Target sequence, the bacterial hydrogenase maturation factor HypC: MCLGIPGRIVTIDDVEKKLATVDVSGVKRQVNVACVVNDAHPIESCVGDWVLIHVGFAMSRIDEAEAAETLKILNELGEAQAEIEAMRLSGAI

Starting sequence, a 94-residue minibinder: GLKKLIKEIIKEIKRILKEKLGIKEPSIKIKKPEYEGRKPTIINIKGFDKKKKRYIRVGVLIEVIDGYYYIDIFVLIKGPKFEYIQFDIVIPIQ

Folding the sequences together gives this model.
Amino acid sequence: MCLGIPGRIVTIDDVEKKLATVDVSGVKRQVNVACVVNDAHPIESCVGDWVLIHVGFAMSRIDEAEAAETLKILNELGEAQAEIEAMRLSGAI
Amino acid sequence: GLKKLIKEIIKEIKRILKEKLGIKEPSIKIKKPEYEGRKPTIINIKGFDKKKKRYIRVGVLIEVIDGYYYIDIFVLIKGPKFEYIQFDIVIPIQ
């Protein structure tokens, strides 16, 4: 599954390698956060940040509203897919 | 190669942002992190659509796997409505 999923940085695991643990809907995973670190926003400042995660990388820093709306949409897409599959399997199709 | 593909992707996204959303000078940042033997190119493009009062964020991840470019594109639009769009493109190298 290659989705961009919001998560919140909860710990910094390796400053030099730019690795952090991110909480994704209660599931923790290590990601590379190099893309959201710069001189104005060093890795030590990233705990608590929301990020969009894709294939083990934090793609960008997002705000809490963006994270919530994205998660809402991703949940609706999962529900939409399940509904379509149910229709297909019902024999009415 | 990869550098040419990156330039073409940025050019096309900038064209769409300008023509469809009126965004003329988006912010563009490119990073090439390395993690567990993987070295993707990550492109972040941000802009503001003054006409519809919307902030646009485009994220692109490019990986080279087994003779193909795998290109994942994420678009977040923050305005009166929030929109999330994702699509993937696979291109053979050559």
């Amino acid at each position: 599954m290659c989705l961009g999923i919001p998560g919140r940085i909860v710990t910094i695991d390796d400053v030099e390698k730019k690795l952090a643990t991110v909480d994704v809907s209660g599931v923790k995973r290590q990601v590379n956060v190099a893309c959201v670190v710069n001189d104005a926003h060093p890795i030590e400042s990233c705990v608590g940040d929301w990020v969009l995660i894709h294939v083990g990388f934090a793609m960008s820093r997002i705000d809490e509203a963006e994270a919530a709306e994205t998660l809402k949409i991703l949940n609706e897409l999962g529900e939409a897919q399940a509904e379509i599959e149910a229709m297909r399997l019902s024999g009415a199709i | 190669g990869l550098k040419k593909l990156i330039k073409e992707i940025i050019k096309e996204i900038k064209r769409i942002l300008k023509e469809k959303l009126g965004i003329k000078e988006p912010s563009i940042k490119i990073k090439k992190p390395e993690y567990e033997g993987r070295k993707p190119t990550i492109i972040n493009i941000k802009g503001f659509d003054k006409k519809k009062k919307r902030y646009i964020r485009v994220g692109v991840l490019i990986e080279v796997i087994d003779g193909y470019y795998y290109i994942d594109i994420f678009v977040l639009i923050k305005g009166p409505k929030f929109e999330y769009i994702q699509f993937d493109i696979v291109i053979p190298i050559q």

The site centers on HypC's strand residues L52, H54, F57 and M59. Around them lie its N-terminal loop, a loop bearing A34 and C35, and a helix bearing E66, E69 and T70. The binder meets this surface with five strands and the loop between strands 1 and 2. All structures and effects here come from a prediction model, not from measurement, and real binding may differ. Each round is compared with the parent sequence, the best design up to that point.

Round 1. What does F82R do in the binder's fifth strand?

Prediction: Predicted binding is greatly reduced. F82 lies against the target's helix at E66, E69, T70 and I73, whereas the variant cannot be placed reliably. Arginine might seem a match for the glutamates, but this surface probably needs the flat, nonpolar cover of a ring.

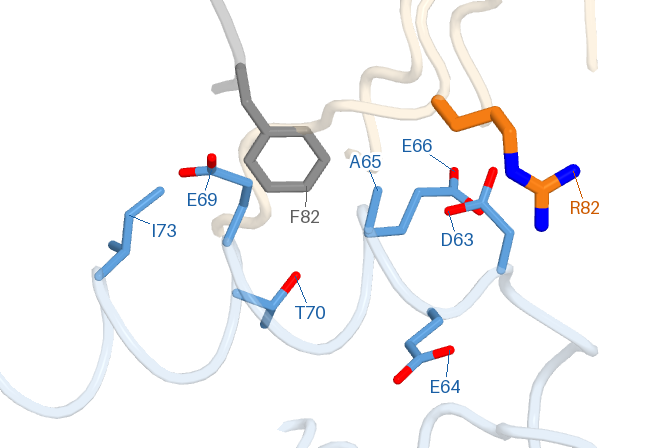
F82R is overlaid on the parent's pose, with the old side chain gray, the new one orange, and target residues including E66, E69, T70 and I73 blue. Each close-up shows one of several predicted models, with close polar atoms joined by dashes; the text counts only contacts that most of the models share.

Round 2. How does F74Q fare in strand 4?

Prediction: The edit is predicted to be strongly deleterious. F74 sits among the target's L3, G4, L52, H54 and M59, and with glutamine no dependable complex emerges. A polar amide is likely a poor substitute in this largely hydrophobic hollow.

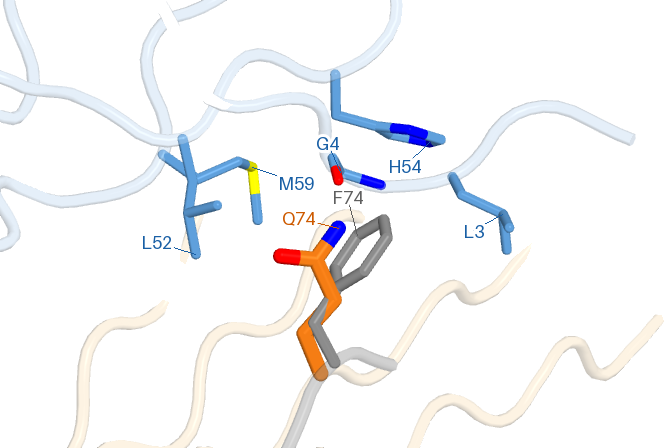
F74Q is shown with target residues L3, G4, L52, H54 and M59.

Round 3. What if L76R in strand 4 is combined with Y84L in strand 5?

Prediction: The pair is far inferior by the score. In the parent, L76 only grazes the target's L52, I62, E66 and T70, while Y84 hydrogen-bonds to the target's G4 backbone and rests on its T70, I73 and L74. The variant's placement is uncertain. The added charge, the lost tyrosine or both could be responsible.

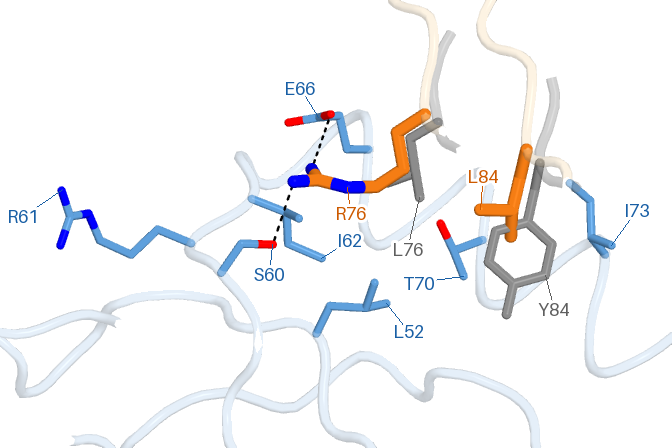
L76R and Y84L appear with target residues including L52, I62, E66, T70 and I73.

Round 4. What comes of P33V, in the loop after strand 1?

Prediction: It is predicted to impair binding. Proline touches the target's C35 and F57; valine keeps F57 but trades C35 for A34, which the binder's K31 now also leans on. So modest a shift explains little, and proline's restraint on the loop may matter more.

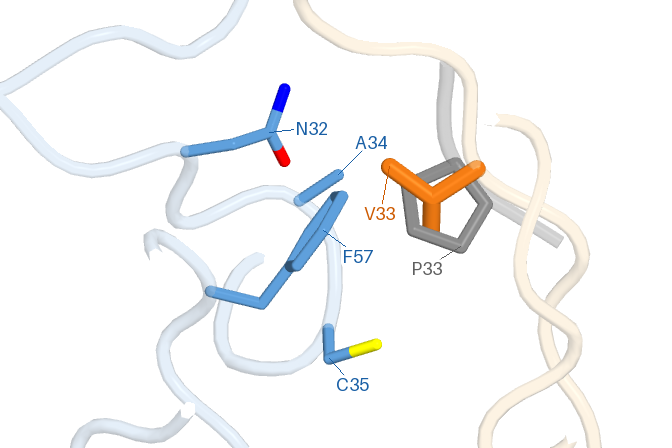
P33V is shown beside target residues N32, A34, C35 and F57.

Round 5. How do R38V in that loop and N44Y in strand 2 act together?

Prediction: The predicted effect is strongly negative. R38 hydrogen-bonds to the target's V55 backbone and lies along its V55 and F57, and N44 bonds to the target's M59 backbone. With both replaced, the model finds no convincing arrangement. Valine cannot make a side-chain hydrogen bond and tyrosine may be too bulky, but the two effects cannot be separated.

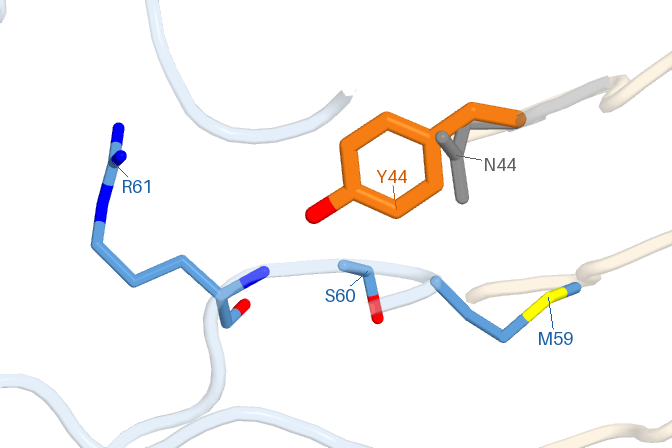
N44Y is overlaid on the parent's pose, near target residues M59, S60 and R61.

Round 6. What is the effect of L61F in strand 3?

Prediction: Predicted binding is improved, and L61F enters the parent sequence. Phenylalanine keeps leucine's contacts with the target's H54, V55 and M59 and also reaches F57. The larger ring seems to fill this nonpolar patch better, outweighing the loss of a hydrogen bond from the binder's K31 to the target's V37 backbone.

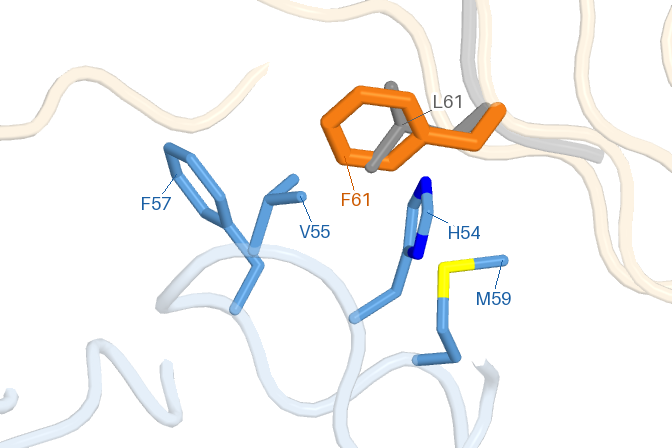
L61F is shown with target residues H54, V55, F57 and M59.

Round 7. How does the binder's loop respond to Y35K?

Prediction: By the score, the variant is far inferior. Y35 lies against the target's L19, N32 and F57 and hydrogen-bonds to Q30. With lysine the complex is no longer modelled with confidence, perhaps because a charged, flexible chain is ill suited to leucine and phenylalanine neighbors.

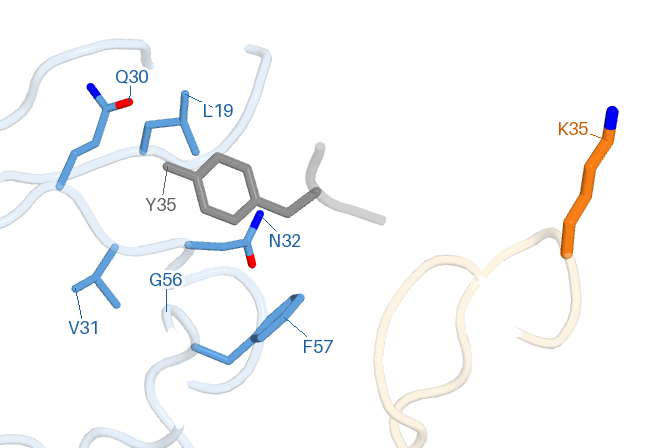
Y35K is overlaid on the parent's pose, among target residues including L19, Q30, N32 and F57.

Round 8. What about Y35F at the same position?

Prediction: Predicted binding is essentially unchanged, and the parent keeps tyrosine. Phenylalanine gives up the hydrogen bond to the target's Q30 but touches that residue, along with L19, N32, G56 and F57. Elsewhere, the binder's K31 gains a bond to the target's A34 backbone. The tyrosine hydroxyl appears dispensable.

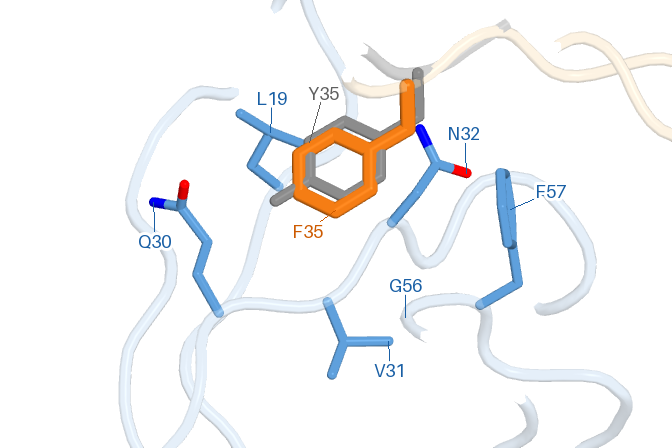
Y35F appears with target residues including L19, Q30, N32, G56 and F57.

Round 9. What happens with N44R in strand 2?

Prediction: This edit is predicted to be deleterious. Arginine retains the hydrogen bond to the target's M59 backbone and also touches and bonds to C35, while the binder's Y35 settles against the target's Q30. However, binder R57 loses contact with target I62, and binder Y84 with target L74. Accommodating the longer chain may cost some fit elsewhere.

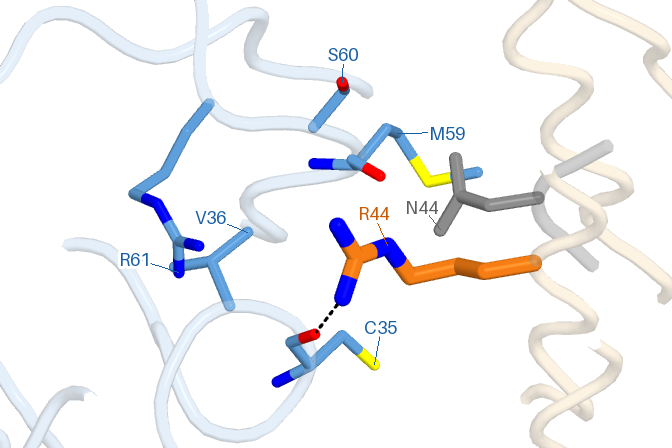
N44R is shown with target residues C35, V36, M59, S60 and R61.

Round 10. How does K31Y in strand 1 compare with the parent?

Prediction: It is superior by the score and is carried forward. Both side chains rest on the target's C35, and the binder's R38 loses its bond to the target's V55 backbone, so the contacts do not explain the gain. A broad ring may simply cover the cysteine better than lysine does.

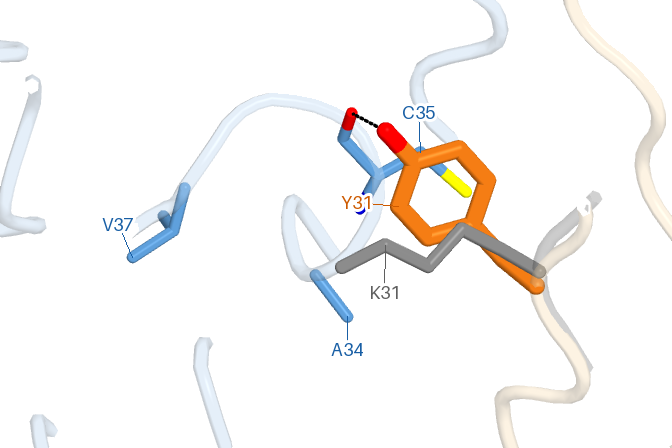
K31Y is shown beside target residues A34, C35 and V37.

Round 11. What follows from pairing the loop edits Y35L and P40V?

Prediction: The predicted effect is positive, and both edits join the parent sequence. L35 leaves the target's L19, Q30 and N32 and sits on its G56 and F57, while V40 touches that F57 as proline did. The binder's E34 backbone now hydrogen-bonds to target N32, and binder Y31 reaches target A34. Binder R38 regains its bond to the target's V55 backbone but no longer lies along V55 and F57, and binder R57 leaves target I62. The loop seems to settle differently, though neither edit can be credited alone.

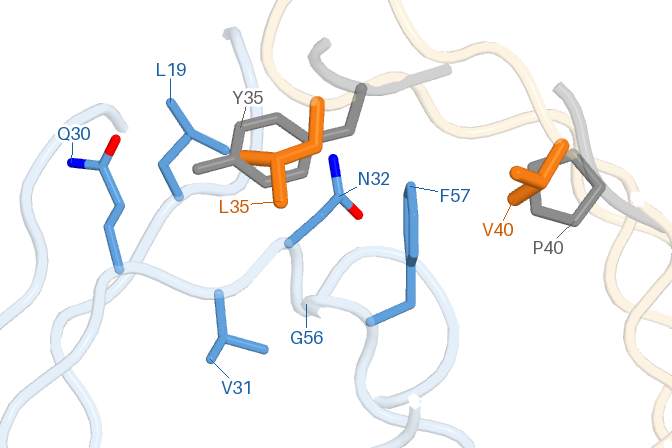
Y35L and P40V appear with target residues including L19, N32, G56 and F57.

Round 12. What do F82L and Q86S do together in strand 5?

Prediction: They are predicted to impair binding severely. L82 keeps the target's E66 but loses E69. S86 still hydrogen-bonds to the target's C2 backbone but lacks glutamine's bond to G4 and contact with L3. Binder R57 also loses its bond to the target's R61 backbone. Both replacements are smaller, and lost reach at either position could account for the result.

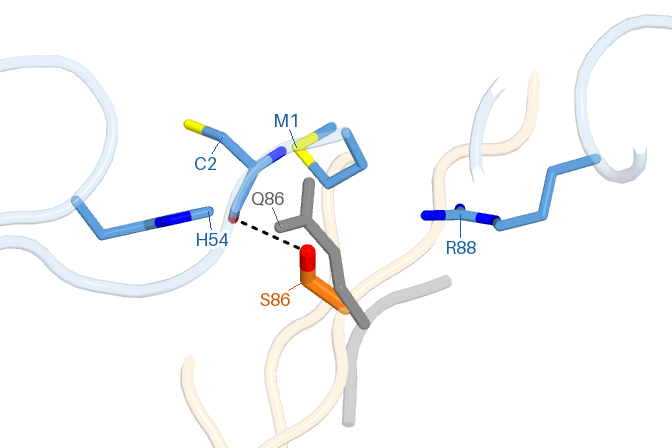
Q86S is shown with the old binder overlaid on the new pose, near target residues M1, C2, H54 and R88.

Round 13. How does L76Y fare in strand 4?

Prediction: Predicted binding is reduced. Tyrosine keeps leucine's contact with the target's L52, adds I62 and hydrogen-bonds to T70, and binder F82 gains target I73. Across the interface, though, binder Y31 parts from target A34 and binder I42 from target F57. The extra bulk may shift how the whole sheet sits.

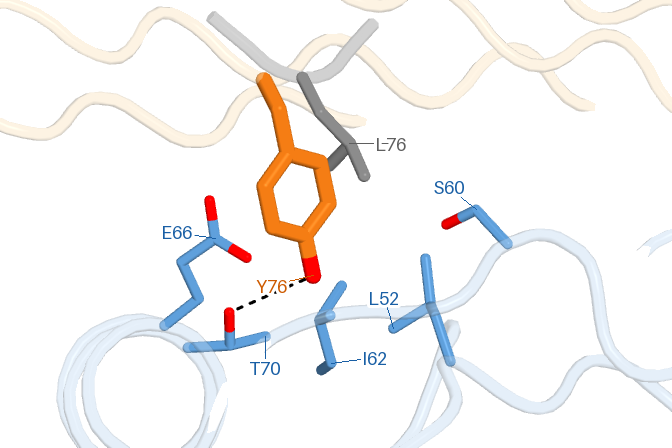
L76Y is shown with target residues L52, S60, I62, E66 and T70.

Round 14. What does L76R do on its own?

Prediction: Its predicted effect is strongly negative. Arginine hydrogen-bonds to the target's S60 and forms a salt bridge with E66, but abandons L52. The binder's Y31 and I42 lose the same contacts as in round 13, and its R57 loses the bond to target R61. As with tyrosine, new polar bonds apparently cannot replace the fit of a compact nonpolar side chain.

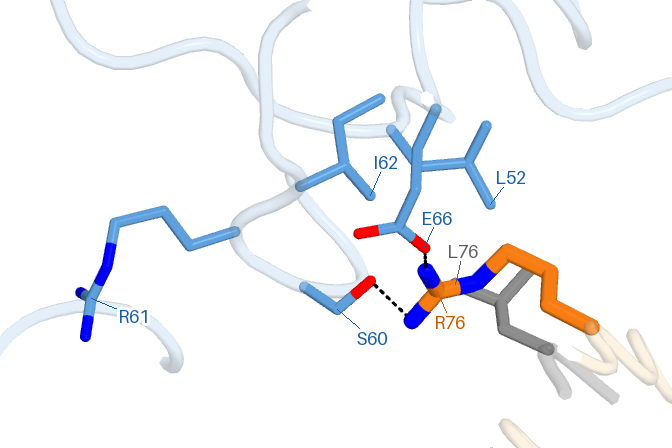
L76R appears with target residues L52, S60, R61, I62 and E66.

Round 15. What results from Y31V in strand 1?

Prediction: Valine is inferior by the score. It touches the target's A34 and C35 just as tyrosine does. Binder K29 gains a bond to the target's C35 backbone, and binder F82 gains target T70 and I73. Against that, binder L76 leaves target L52, and binder K78 loses its salt bridge to target E66. These distant losses, or thinner cover over the cysteine, may be the cause.

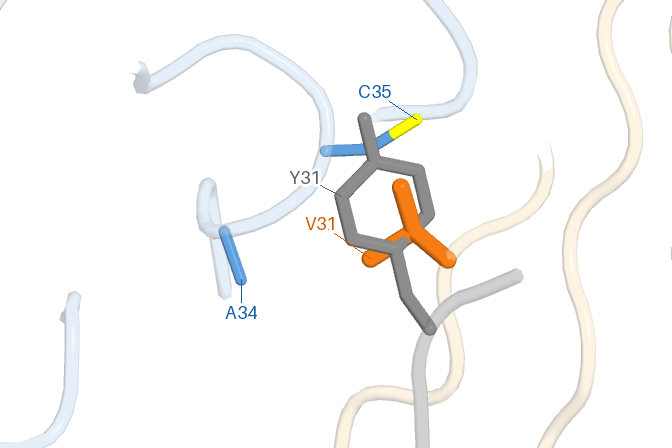
Y31V is shown beside target residues A34 and C35.

Round 16. How does P33M play out in the loop?

Prediction: Predicted binding is sharply reduced. Proline touches only the target's F57 in this parent, whereas methionine also reaches N32, A34 and C35. Binder Y31 swaps its contact with target A34 for a bond to the C35 backbone, and binder F82 touches more of the helix, but binder I42 loses target C35 and F57. Methionine may crowd its neighbors and, like valine, it removes proline's hold on the loop.

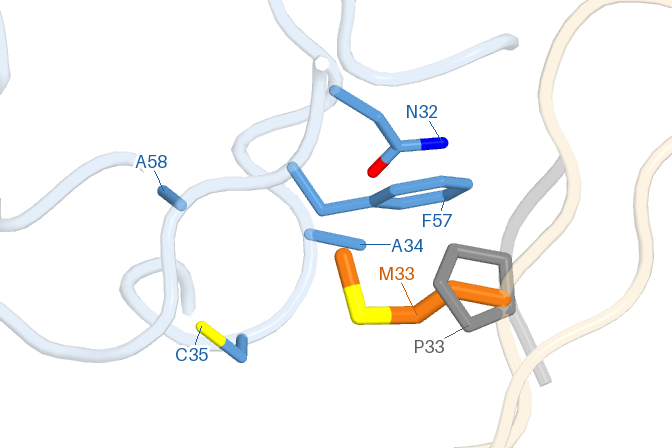
P33M appears with target residues N32, A34, C35, F57 and A58.

Round 17. What happens when V40Y in the loop accompanies K78T in strand 4?

Prediction: The combination is predicted to be highly deleterious. Y40 stays on the target's F57, and T78 still touches the target's E66 but cannot form lysine's salt bridges to D63 and E66. Binder R38 loses its bond to target V55, although binder Y31 gains one to target C35 and binder R57 regains target I62. Lost charge pairing is a plausible cause, but added bulk in the loop cannot be ruled out.

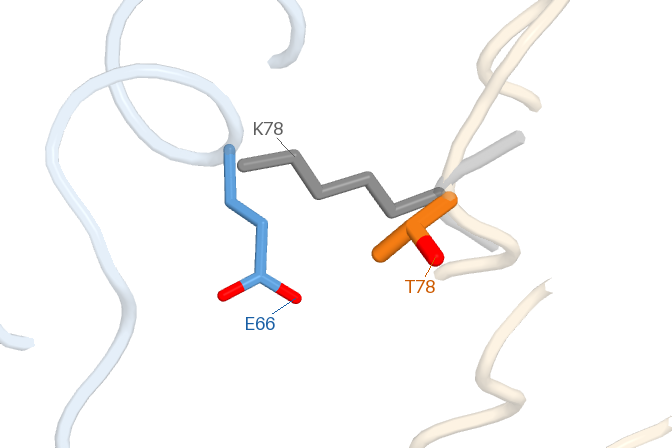
K78T is shown with the old binder overlaid on the new pose, next to target residue E66.

The best design overall carries K31Y, Y35L, P40V and L61F. It is far superior to the start by the score, and its interface is modelled with confidence.

Final sequence: GLKKLIKEIIKEIKRILKEKLGIKEPSIKIYKPELEGRKVTIINIKGFDKKKKRYIRVGVFIEVIDGYYYIDIFVLIKGPKFEYIQFDIVIPIQ

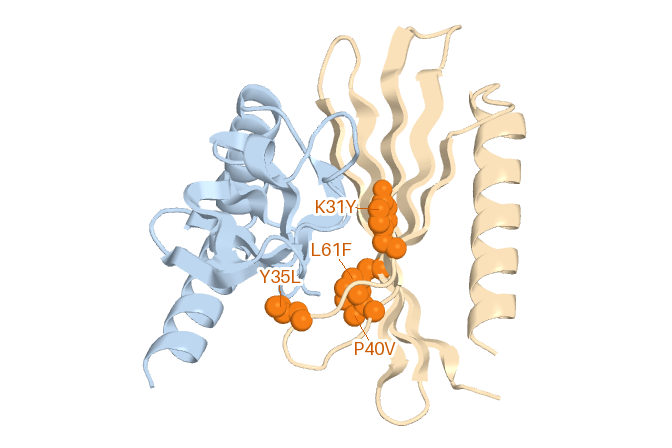
The whole final complex has HypC in pale blue and the binder in pale orange, with side chains that differ from the start as orange spheres.

Against HypC, the predictions favor a nonpolar center. The binder's F61 and F74 set aromatic rings against the target's H54 and M59, supported by binder I42 and by a compact leucine at 76 against target L52. The target's F57 is surrounded by binder P33, L35, V40, I42 and F61. In the binder's loop, proline is preferred at 33 and an uncharged, hydrophobic residue at 35, with L35 and V40 supported only as a pair.

Toward the edges, the favored design uses rings: binder Y31 over the target's A34 and C35, and binder F82 and Y84 along the helix. Its polar side chains have specific partners, with binder D72 bonding to target H54, binder R57 and K78 pairing with the acidic patch around target E66, and binder R38, Y84 and Q86 bonding to the target's backbone. None of these polar residues is edited alone, so their individual worth is uncertain.

The predictions argue against a polar residue at binder position 74, positive charge at 35, 76 or 82, and larger side chains at 44 or 76. They also caution against judging an edit by its own new contacts, since several side chains that touch more of HypC come with losses elsewhere and weaker predicted binding.